Scientist: The target is an integron-associated effector binding protein domain-containing protein from Neisseriaceae: MTASQPQPTTVHAPMRIMGLQARTSLDQVHATLNDLWTRWQNDKAQRLPSFTLTTYCVYQYDDATPNEVLITIGRIVAQDLPTPPFAALTILPAQDYVRYEATATTPEAVFAQWQAIEQDPSIQRSFTTDFETYPINGNPKIYVGVQAALSE

The starting binder is a nanobody, numbered sequentially along its chain: QVQLQESGGGLVAAGGSLRLSCAASGNNFRIFVMGWYRQAPGKERELVASIYDNGDKDYADSVKGRFTISRDNAKNTVYLAMASLKPEDTAVYYCAALMYDGRRRYSPDNEYQAYWGQGTQVTVSS

Predicted starting complex, target first:
């Protein structure tokens, strides 16, 4: 399985992501993802008044709790929409990322791409936010938060 | 202030074609995604198609293969080419864009925000 070429990408302004959320320990991430994705696919969560059809899976890290991650599976929503009781709102921050594309739509392809990213010595991960996108058409993409580029 | 202006709606026979246009005014805004939504009477607004700043596109299943979204970045204009129209495509079509103010880049209160057009009616007669 061949990893895609990394592509520098910037999120230029904060984005509102609304969906299903759980905080978990790093050793429980796979179980938490399975639960969130199952609920996302089987619940009314996909009927949120979202702006796009692309699904986001957002990983947010906090230095105060280094063994935990906050995971949100959701979609971009418009400003100031009320959050229904089943959902949570998070902010995808403005920052620099490196984008990778999985070679297929399967969980195995996404996992393989993450393994390739973790073996790439050229990337300076920030460990602030990472996210994946799942478009209706095409393969999933992985965005890895990186240290800001030095001024050009 | 950002404004979105739709055009190209109208009455068309089933099997016919229409081309919708949406122009965004405002020189300093940066657009992440533009698209088309539609709302038929008594139904909720639904996404029809969207196009992202990187060229990626989304289509609802109900229009895939019949509708084509495109974008002219120089004009900040998005187009929806609609072919093989069916009576169930009858709706008000709204242009929408998610964008931020490029002059206020990196300001924490300058989120991407949604802007909506006023809508244009498409009616497909049987």
């Amino acid at each position: 399985m061949t990893a895609s070429q990394p592509q520098p990408t910037t999120v230029h302004a904060p984005m509102r992501i609304m969906g299903l959320q759980a905080r978990t320990s790093l050793d429980q991430v796979h179980a938490t993802l399975n639960d969130l994705w199952t609920r996302w696919q089987n619940d009314k969560a996909q009927r949120l008044p979202s702006f796009t059809l692309t699904t986001y899976c957002v990983y947010q890290y906090d230095d105060a709790t280094p063994n935990e991650v906050l995971i949100t599976i959701g979609r971009i929503v418009a400003q100031d929409l009320p959050t229904p009781p089943f959902a949570a709102l998070t902010i995808l921050p403005a920052q620099d990322y490196v984008r990778y594309e999985a070679t297929a739509t399967t969980p195995e392809a996404v996992f393989a791409q993450w393994q390739a990213i973790e073996q790439d010595p050229s990337i300076q991960r920030s460990f602030t936010t990472d996210f994946e996108t799942y478009p209706i058409n095409g393969n999933p993409k992985i965005y890895v938060g990186v240290q800001a580029a030095l001024s050009e | 202030q950002v404004q979105l202006q739709e055009s190209g709606g109208g009455l068309v026979a089933a099997g016919g074609s229409l081309r919708l246009s949406c122009a965004a005014s405002g020189n300093n805004f940066r657009i992440f995604v533009m698209g088309w939504y539609r709302q038929a009477p008594g139904k909720e607004r639904e996404l029809v198609a969207s196009i992202y700043d990187n060229g990626d596109k989304d289509y609802a299943d109900s229009v895939k293969g019949r509708f084509t979204i495109s974008r002219d970045n120089a004009k900040n204009t998005v187009y929806l080419a609609m072919a093989s129209l069916k009576p169930e495509d009858t709706a008000v079509y709204y242009c929408a864009a998610l964008m931020y103010d490029g002059r206020r880049r990196y300001s924490p209160d300058n989120e991407y925000q949604a802007y909506w057009g006023q809508g244009t009616q498409v009616t497909v007669s049987s």

Where do they meet?

Colleague: The target offers strands and loops, including stretches around H12, F51 and N137. Its F51 lies against the binder's V33, Y37, A96, L98, A114 and W116, while CDR3 also reaches target residues H12 to R16. All structures and binding effects here are computed, with no experimental measurements. Each variant is compared with the best design so far, the reference.

Scientist: What about Y100P with Y106K in CDR3? Y100 rests on the target's H12 and A13, and Y106 grazes H12.

Colleague: The calculation strongly disfavors the pair and finds no reliable binding arrangement. Two aromatic rings go and proline constrains the backbone, so either mutation could be responsible.

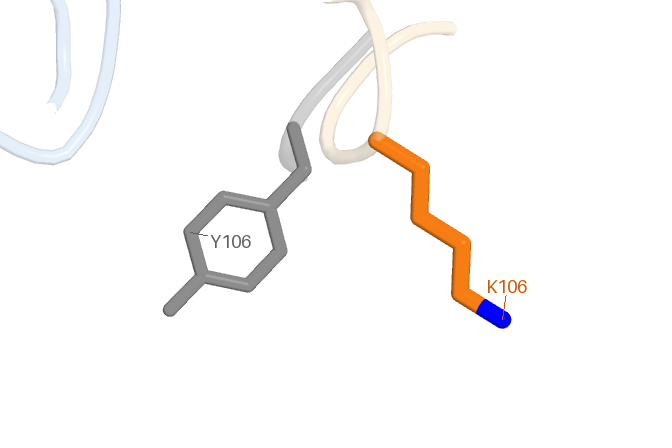
Y106K is overlaid on the reference pose with no target residue near enough to draw; close-ups show old side chains in gray, new ones in orange and target residues in blue. The close-ups each come from a single predicted structure, whose polar contacts are dashed; the discussion ignores those that don't recur across predictions.

Scientist: And Y52F with Y112L? In CDR2, Y52 contacts target T52 and hydrogen-bonds to T54. In CDR3, Y112 lies against target A13 and M15, with a backbone hydrogen bond to P14.

Colleague: Predicted binding is improved, and this becomes the reference. F52 keeps only T52, and L112 only M15. However, binder D58 gains hydrogen bonds to target T52 and the L53 backbone, and binder Y37 gains one to the backbone of target S50. The interface may settle better overall, though neither mutation can be credited alone.

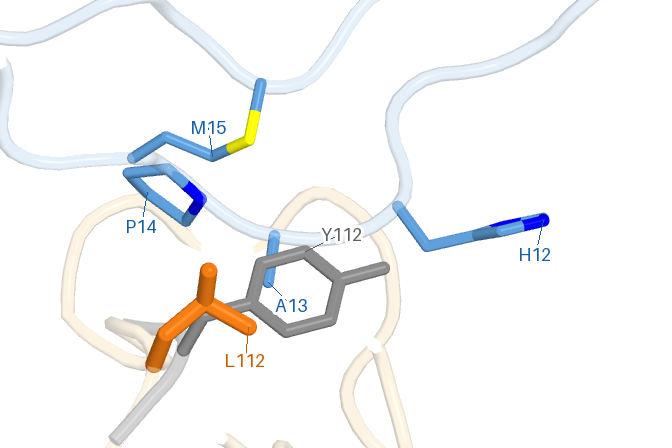
Y112L is shown with target residues H12, A13, P14 and M15.

Scientist: A97 in CDR3 only brushes the target's F51. What does A97W do?

Colleague: Predicted affinity decreases, and the placement of the nanobody becomes uncertain. So slight a contact explains little, but tryptophan may crowd the base of the binder's own loop.

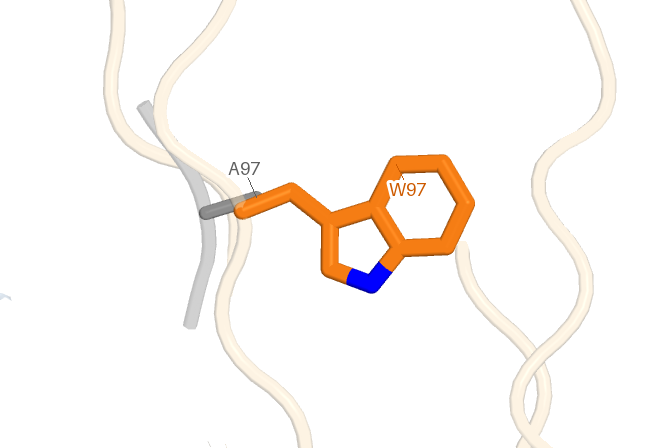
A97W is shown with no target residue close enough to draw.

Scientist: How about A114V, where the CDR3 alanine sits against target F51?

Colleague: That variant is disfavored by the calculation. Valine retains F51 and adds target A78, but binder Y106 loses its contact with target A94. The branched side chain may shift CDR3, making a local gain costly elsewhere.

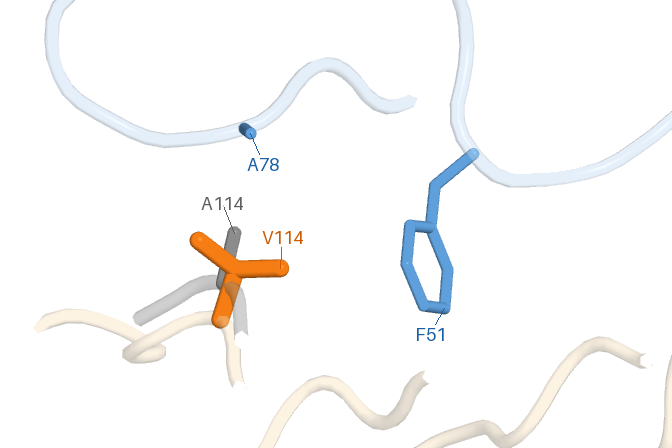
A114V is shown beside target F51 and A78.

Scientist: Take F52I with S107G. F52 leans on target T52, and S107 in CDR3 hardly reaches target P14.

Colleague: Predicted binding is reduced. I52 only skims target T52 and Y56, and G107 remains marginal at P14. Binder R105 and Y106 also lose contacts with target H12 and T10, respectively. Isoleucine may cover T52 less well than a flat ring, or glycine may loosen CDR3.

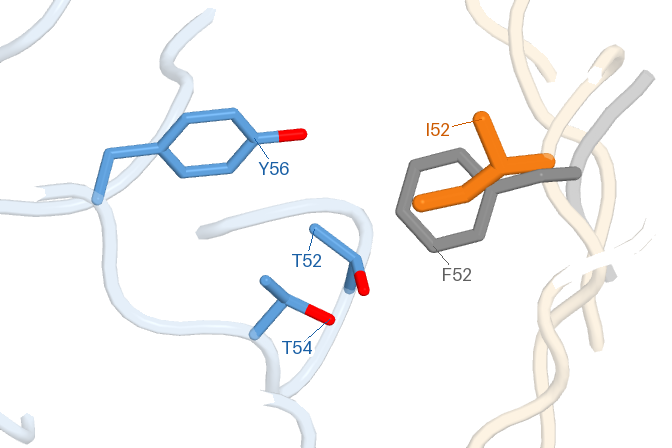
F52I is shown with target T52, T54 and Y56.

Scientist: What happens with S50R and Y100L? The binder's S50, in CDR2, lightly touches target F51 and T52, while Y100 contacts target H12 and A13.

Colleague: Together they are predicted to be very damaging, and no dependable complex emerges. Arginine may be too long for the serine's space, and leucine cannot reproduce a ring's flat contact with histidine.

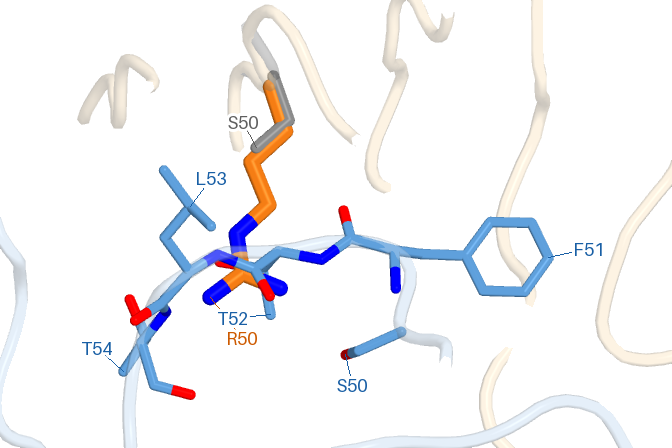
S50R is overlaid on the reference pose near target S50, F51, T52, L53 and T54.

Scientist: And L98A with S107A, both in CDR3? L98 presses on target F51, and S107 is at the fringe of P14.

Colleague: Predicted affinity drops sharply, leaving the binding mode unresolved. Shortening the leucine plausibly opens a gap beside F51, although its effect is not separated from that of S107A.

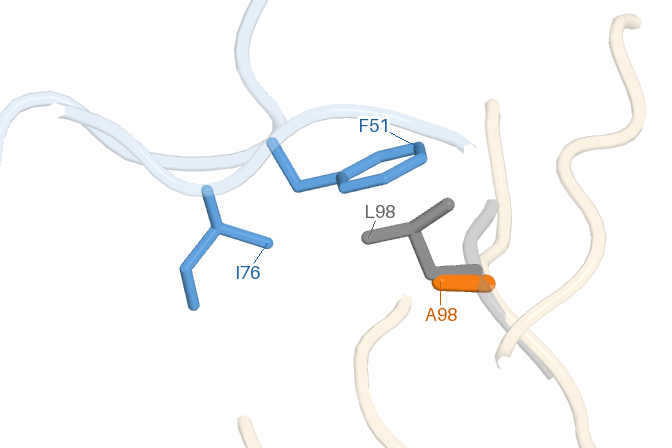
L98A is shown with target F51 and I76.

Scientist: K57 in CDR2 makes only a glancing contact with target N137. How does K57N fare?

Colleague: It is predicted to be advantageous and joins the reference. N57 makes no lasting target contact. Instead, binder D56 gains contact with target K141 and a hydrogen bond to Y143, and binder S50 settles against target T52, while D58 gives up its bonds to T52 and L53. The benefit is probably indirect, through an adjustment of CDR2.

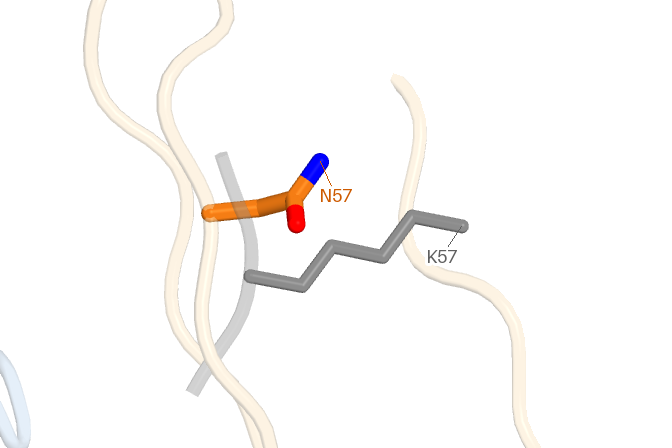
K57N is shown with no target residue within drawing range.

Scientist: In CDR1, V33 touches the target's F51. What about V33P?

Colleague: Predicted binding is greatly reduced, with no trustworthy pose. Proline is similar in size to valine, but it lacks a backbone NH and may distort the strand that supports this contact.

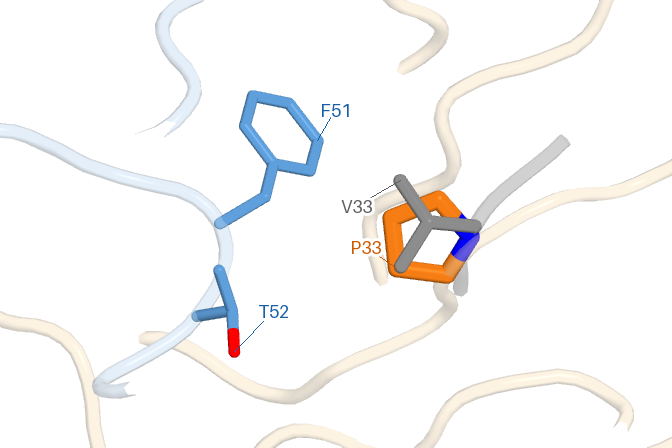
V33P is shown beside target F51 and T52.

Scientist: Consider S50Y with D58I in CDR2. Binder S50 now hydrogen-bonds to target T52. D58 nestles against target L53, P135 and I136, and hydrogen-bonds to the backbone of I136 and N137.

Colleague: The pair is heavily disfavored, and the calculation cannot place the binder with confidence. Isoleucine has no side-chain atoms for those hydrogen bonds, and tyrosine probably overfills the serine's space.

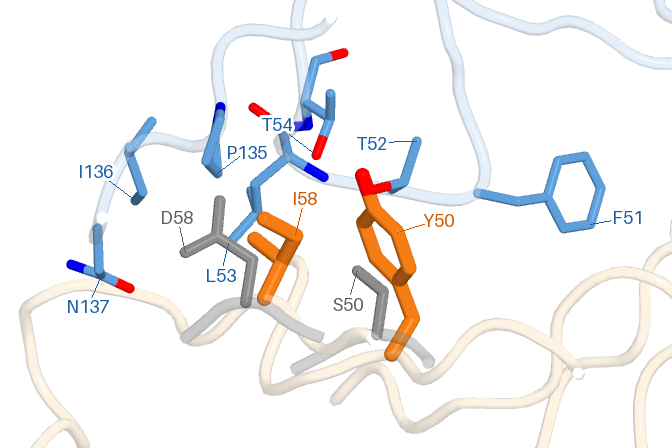
D58I and S50Y are overlaid on the reference pose near target F51 to T54 and P135 to N137.

Scientist: What of D58N with N110Y? D58 holds that same target loop, and N110 in CDR3 just brushes target A13 and P14.

Colleague: Predicted affinity decreases steeply, and no clear docking arrangement remains. Asparagine keeps aspartate's shape but loses its charge and trades an acceptor for a donor, which may suit the target backbone poorly. The bulky tyrosine could equally be the cause.

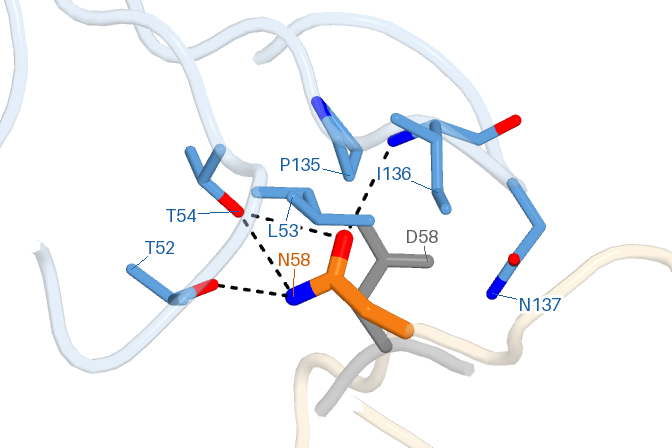
D58N is shown with target T52 to T54 and P135 to N137.

Scientist: And V33W, replacing the valine that meets target F51?

Colleague: This is predicted to be severely damaging, and the complex is poorly defined. Tryptophan likely needs more room than exists beside F51. Taken with V33P, it suggests a need for both modest size and an ordinary backbone.

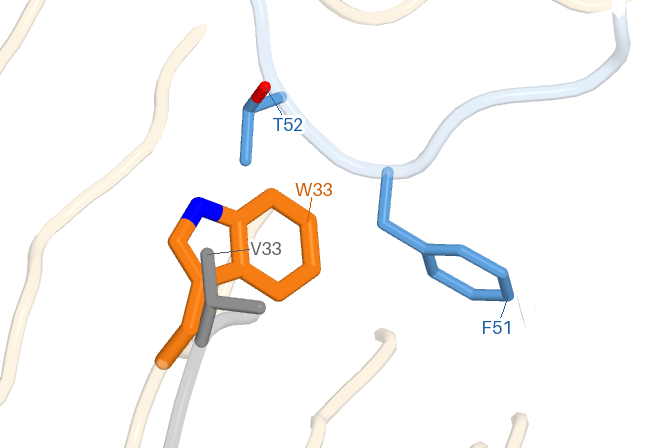
V33W is shown next to target F51 and T52.

Scientist: How do Y59M and L98S fare together? Y59 in CDR2 bonds through its backbone to target N137, and L98 now contacts target F51, I76 and A78.

Colleague: The calculation disfavors them by a wide margin and settles on no convincing pose. Methionine could in principle keep a backbone bond, so I suspect the small, polar serine on a hydrophobic patch, though the pairing leaves that open.

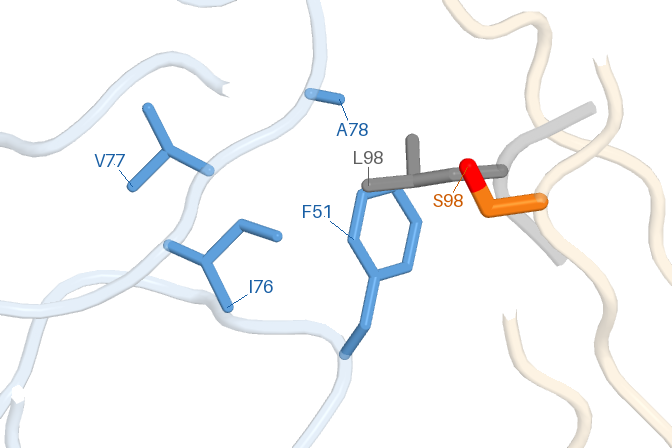
L98S is shown with target F51, I76, V77 and A78.

Scientist: What about G35Q with A114W? G35 in CDR1 has minimal contact with target F51, and A114 lies against it.

Colleague: Predicted binding is much reduced, with no secure placement. Both mutations add bulk around the same phenylalanine and may crowd it out. That would agree with A114V, where a smaller enlargement is already disfavored.

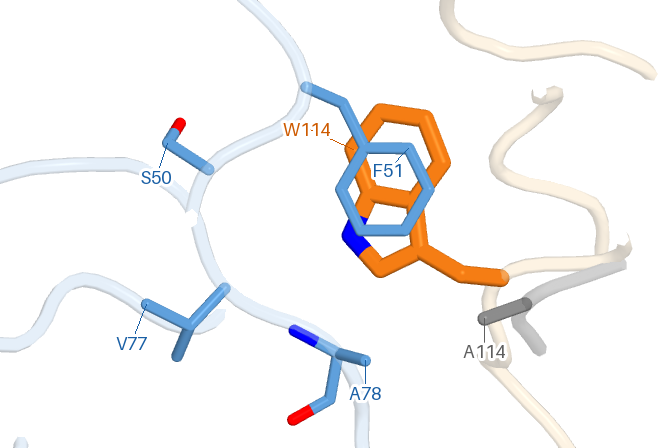
A114W is overlaid on the reference pose near target S50, F51, V77 and A78.

Scientist: Suppose we combine L98N and Y100Q. The leucine covers target F51, I76 and A78, and the tyrosine meets target H12 and A13.

Colleague: A large decrease in predicted affinity follows, and the binder's position is unclear. Polar amides probably replace those hydrophobic and aromatic surfaces poorly, but the two effects cannot be told apart.

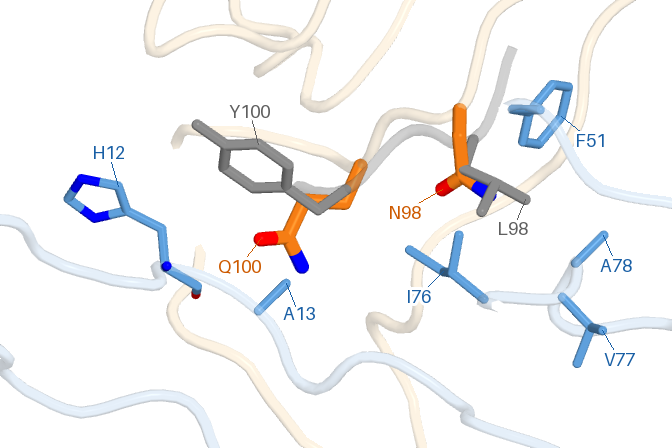
L98N and Y100Q are shown with target H12, A13, F51, I76, V77 and A78.

Scientist: What does D58Y do alone, given the aspartate's bonds to the backbone of target I136 and N137?

Colleague: It is strongly disfavored, with no credible complex predicted. Here the loss traces to position 58 itself. A compact carboxylate seems to suit that loop, which also fits the isoleucine and asparagine variants.

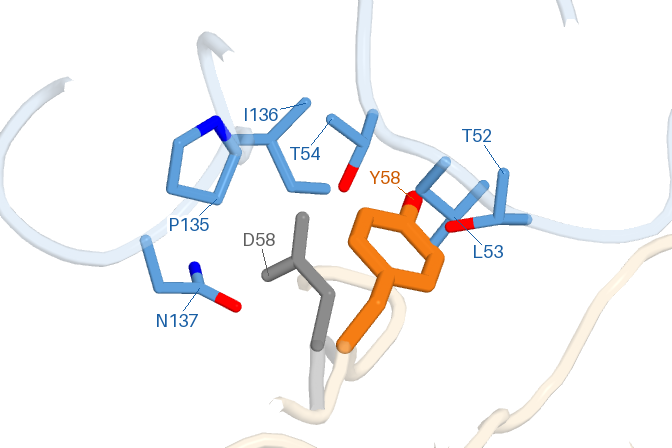
D58Y is overlaid on the reference pose near target T52 to T54 and P135 to N137.

Scientist: And Y106W with L112Y in CDR3? Y106 now lies on target T10, A94 and Q95, with hydrogen bonds to D96 and the H12 backbone. L112 contacts target A13 and M15.

Colleague: Predicted affinity increases, so both mutations enter the reference. W106 gives up those hydrogen bonds but lies against T10, H12, A94 and Q95. The restored Y112 covers H12, A13 and M15 and bonds to the H12 backbone. Elsewhere, binder D58 gains a hydrogen bond to target N137, while D56 loses K141 and Y143. Broader aromatic contact around H12 may explain the gain, but leucine at 112 also belongs to a favored pair, so that position's own preference is unsettled.

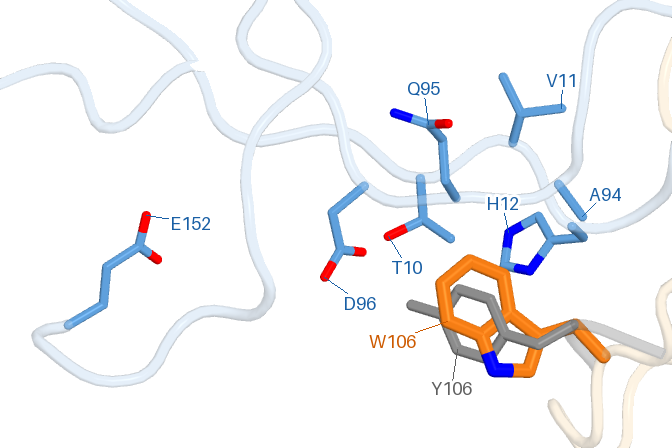
Y106W is shown with target T10, V11, H12, A94, Q95, D96 and E152.

Scientist: F32 in CDR1 rests on the target's M15. What happens with F32L?

Colleague: Predicted binding is reduced. Leucine still reaches M15, but binder S50 loses its hydrogen bonds to target T52 and L53, while D58 gains bonds to L53 and T54. The ring may help set the binder's orientation, though the local contacts do not explain the result.

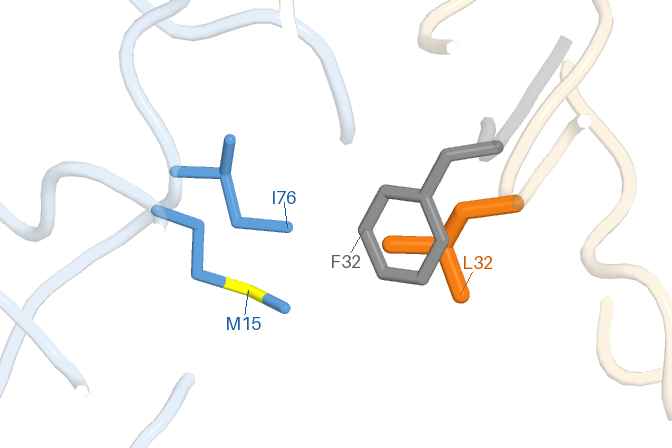
F32L is shown beside target M15 and I76.

Scientist: Which design is best overall?

Colleague: The one carrying Y52F, K57N and Y106W, with position 112 back to tyrosine. Its modelled interface is confident, and its predicted binding is greatly improved over the start: QVQLQESGGGLVAAGGSLRLSCAASGNNFRIFVMGWYRQAPGKERELVASIFDNGDNDYADSVKGRFTISRDNAKNTVYLAMASLKPEDTAVYYCAALMYDGRRRWSPDNEYQAYWGQGTQVTVSS

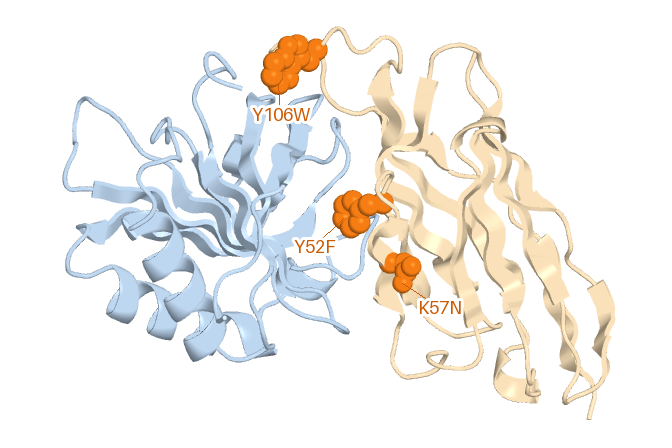
The whole final complex is shown with the target in pale blue, the binder in pale orange and the side chains that differ from the start as orange spheres.

Scientist: So what does this target want from a binder?

Colleague: The predictions favor a snug hydrophobic pocket for the target's F51, built from binder V33, A96, L98, A114 and W116, with G35 making a backbone hydrogen bond. Around target H12 and M15 they favor aromatic side chains, namely F32, Y100, W106 and Y112, although leucine also serves at 112.

In CDR2, they favor a small polar S50 and an aromatic F52 against target T52, asparagine over lysine at 57, and aspartate at 58 for the target's P135 to N137 loop. Binder D56 and E111 add modelled salt bridges to target R99 and R16, though neither is varied.

The calculations argue against extra bulk at binder positions 33, 97 and 114, proline at 33, leucine at 32, and replacing D58. They also disfavor enlarging G35 or S50, making 98 small or polar, and removing the ring at 100, but those lessons rest on paired mutations and are less certain.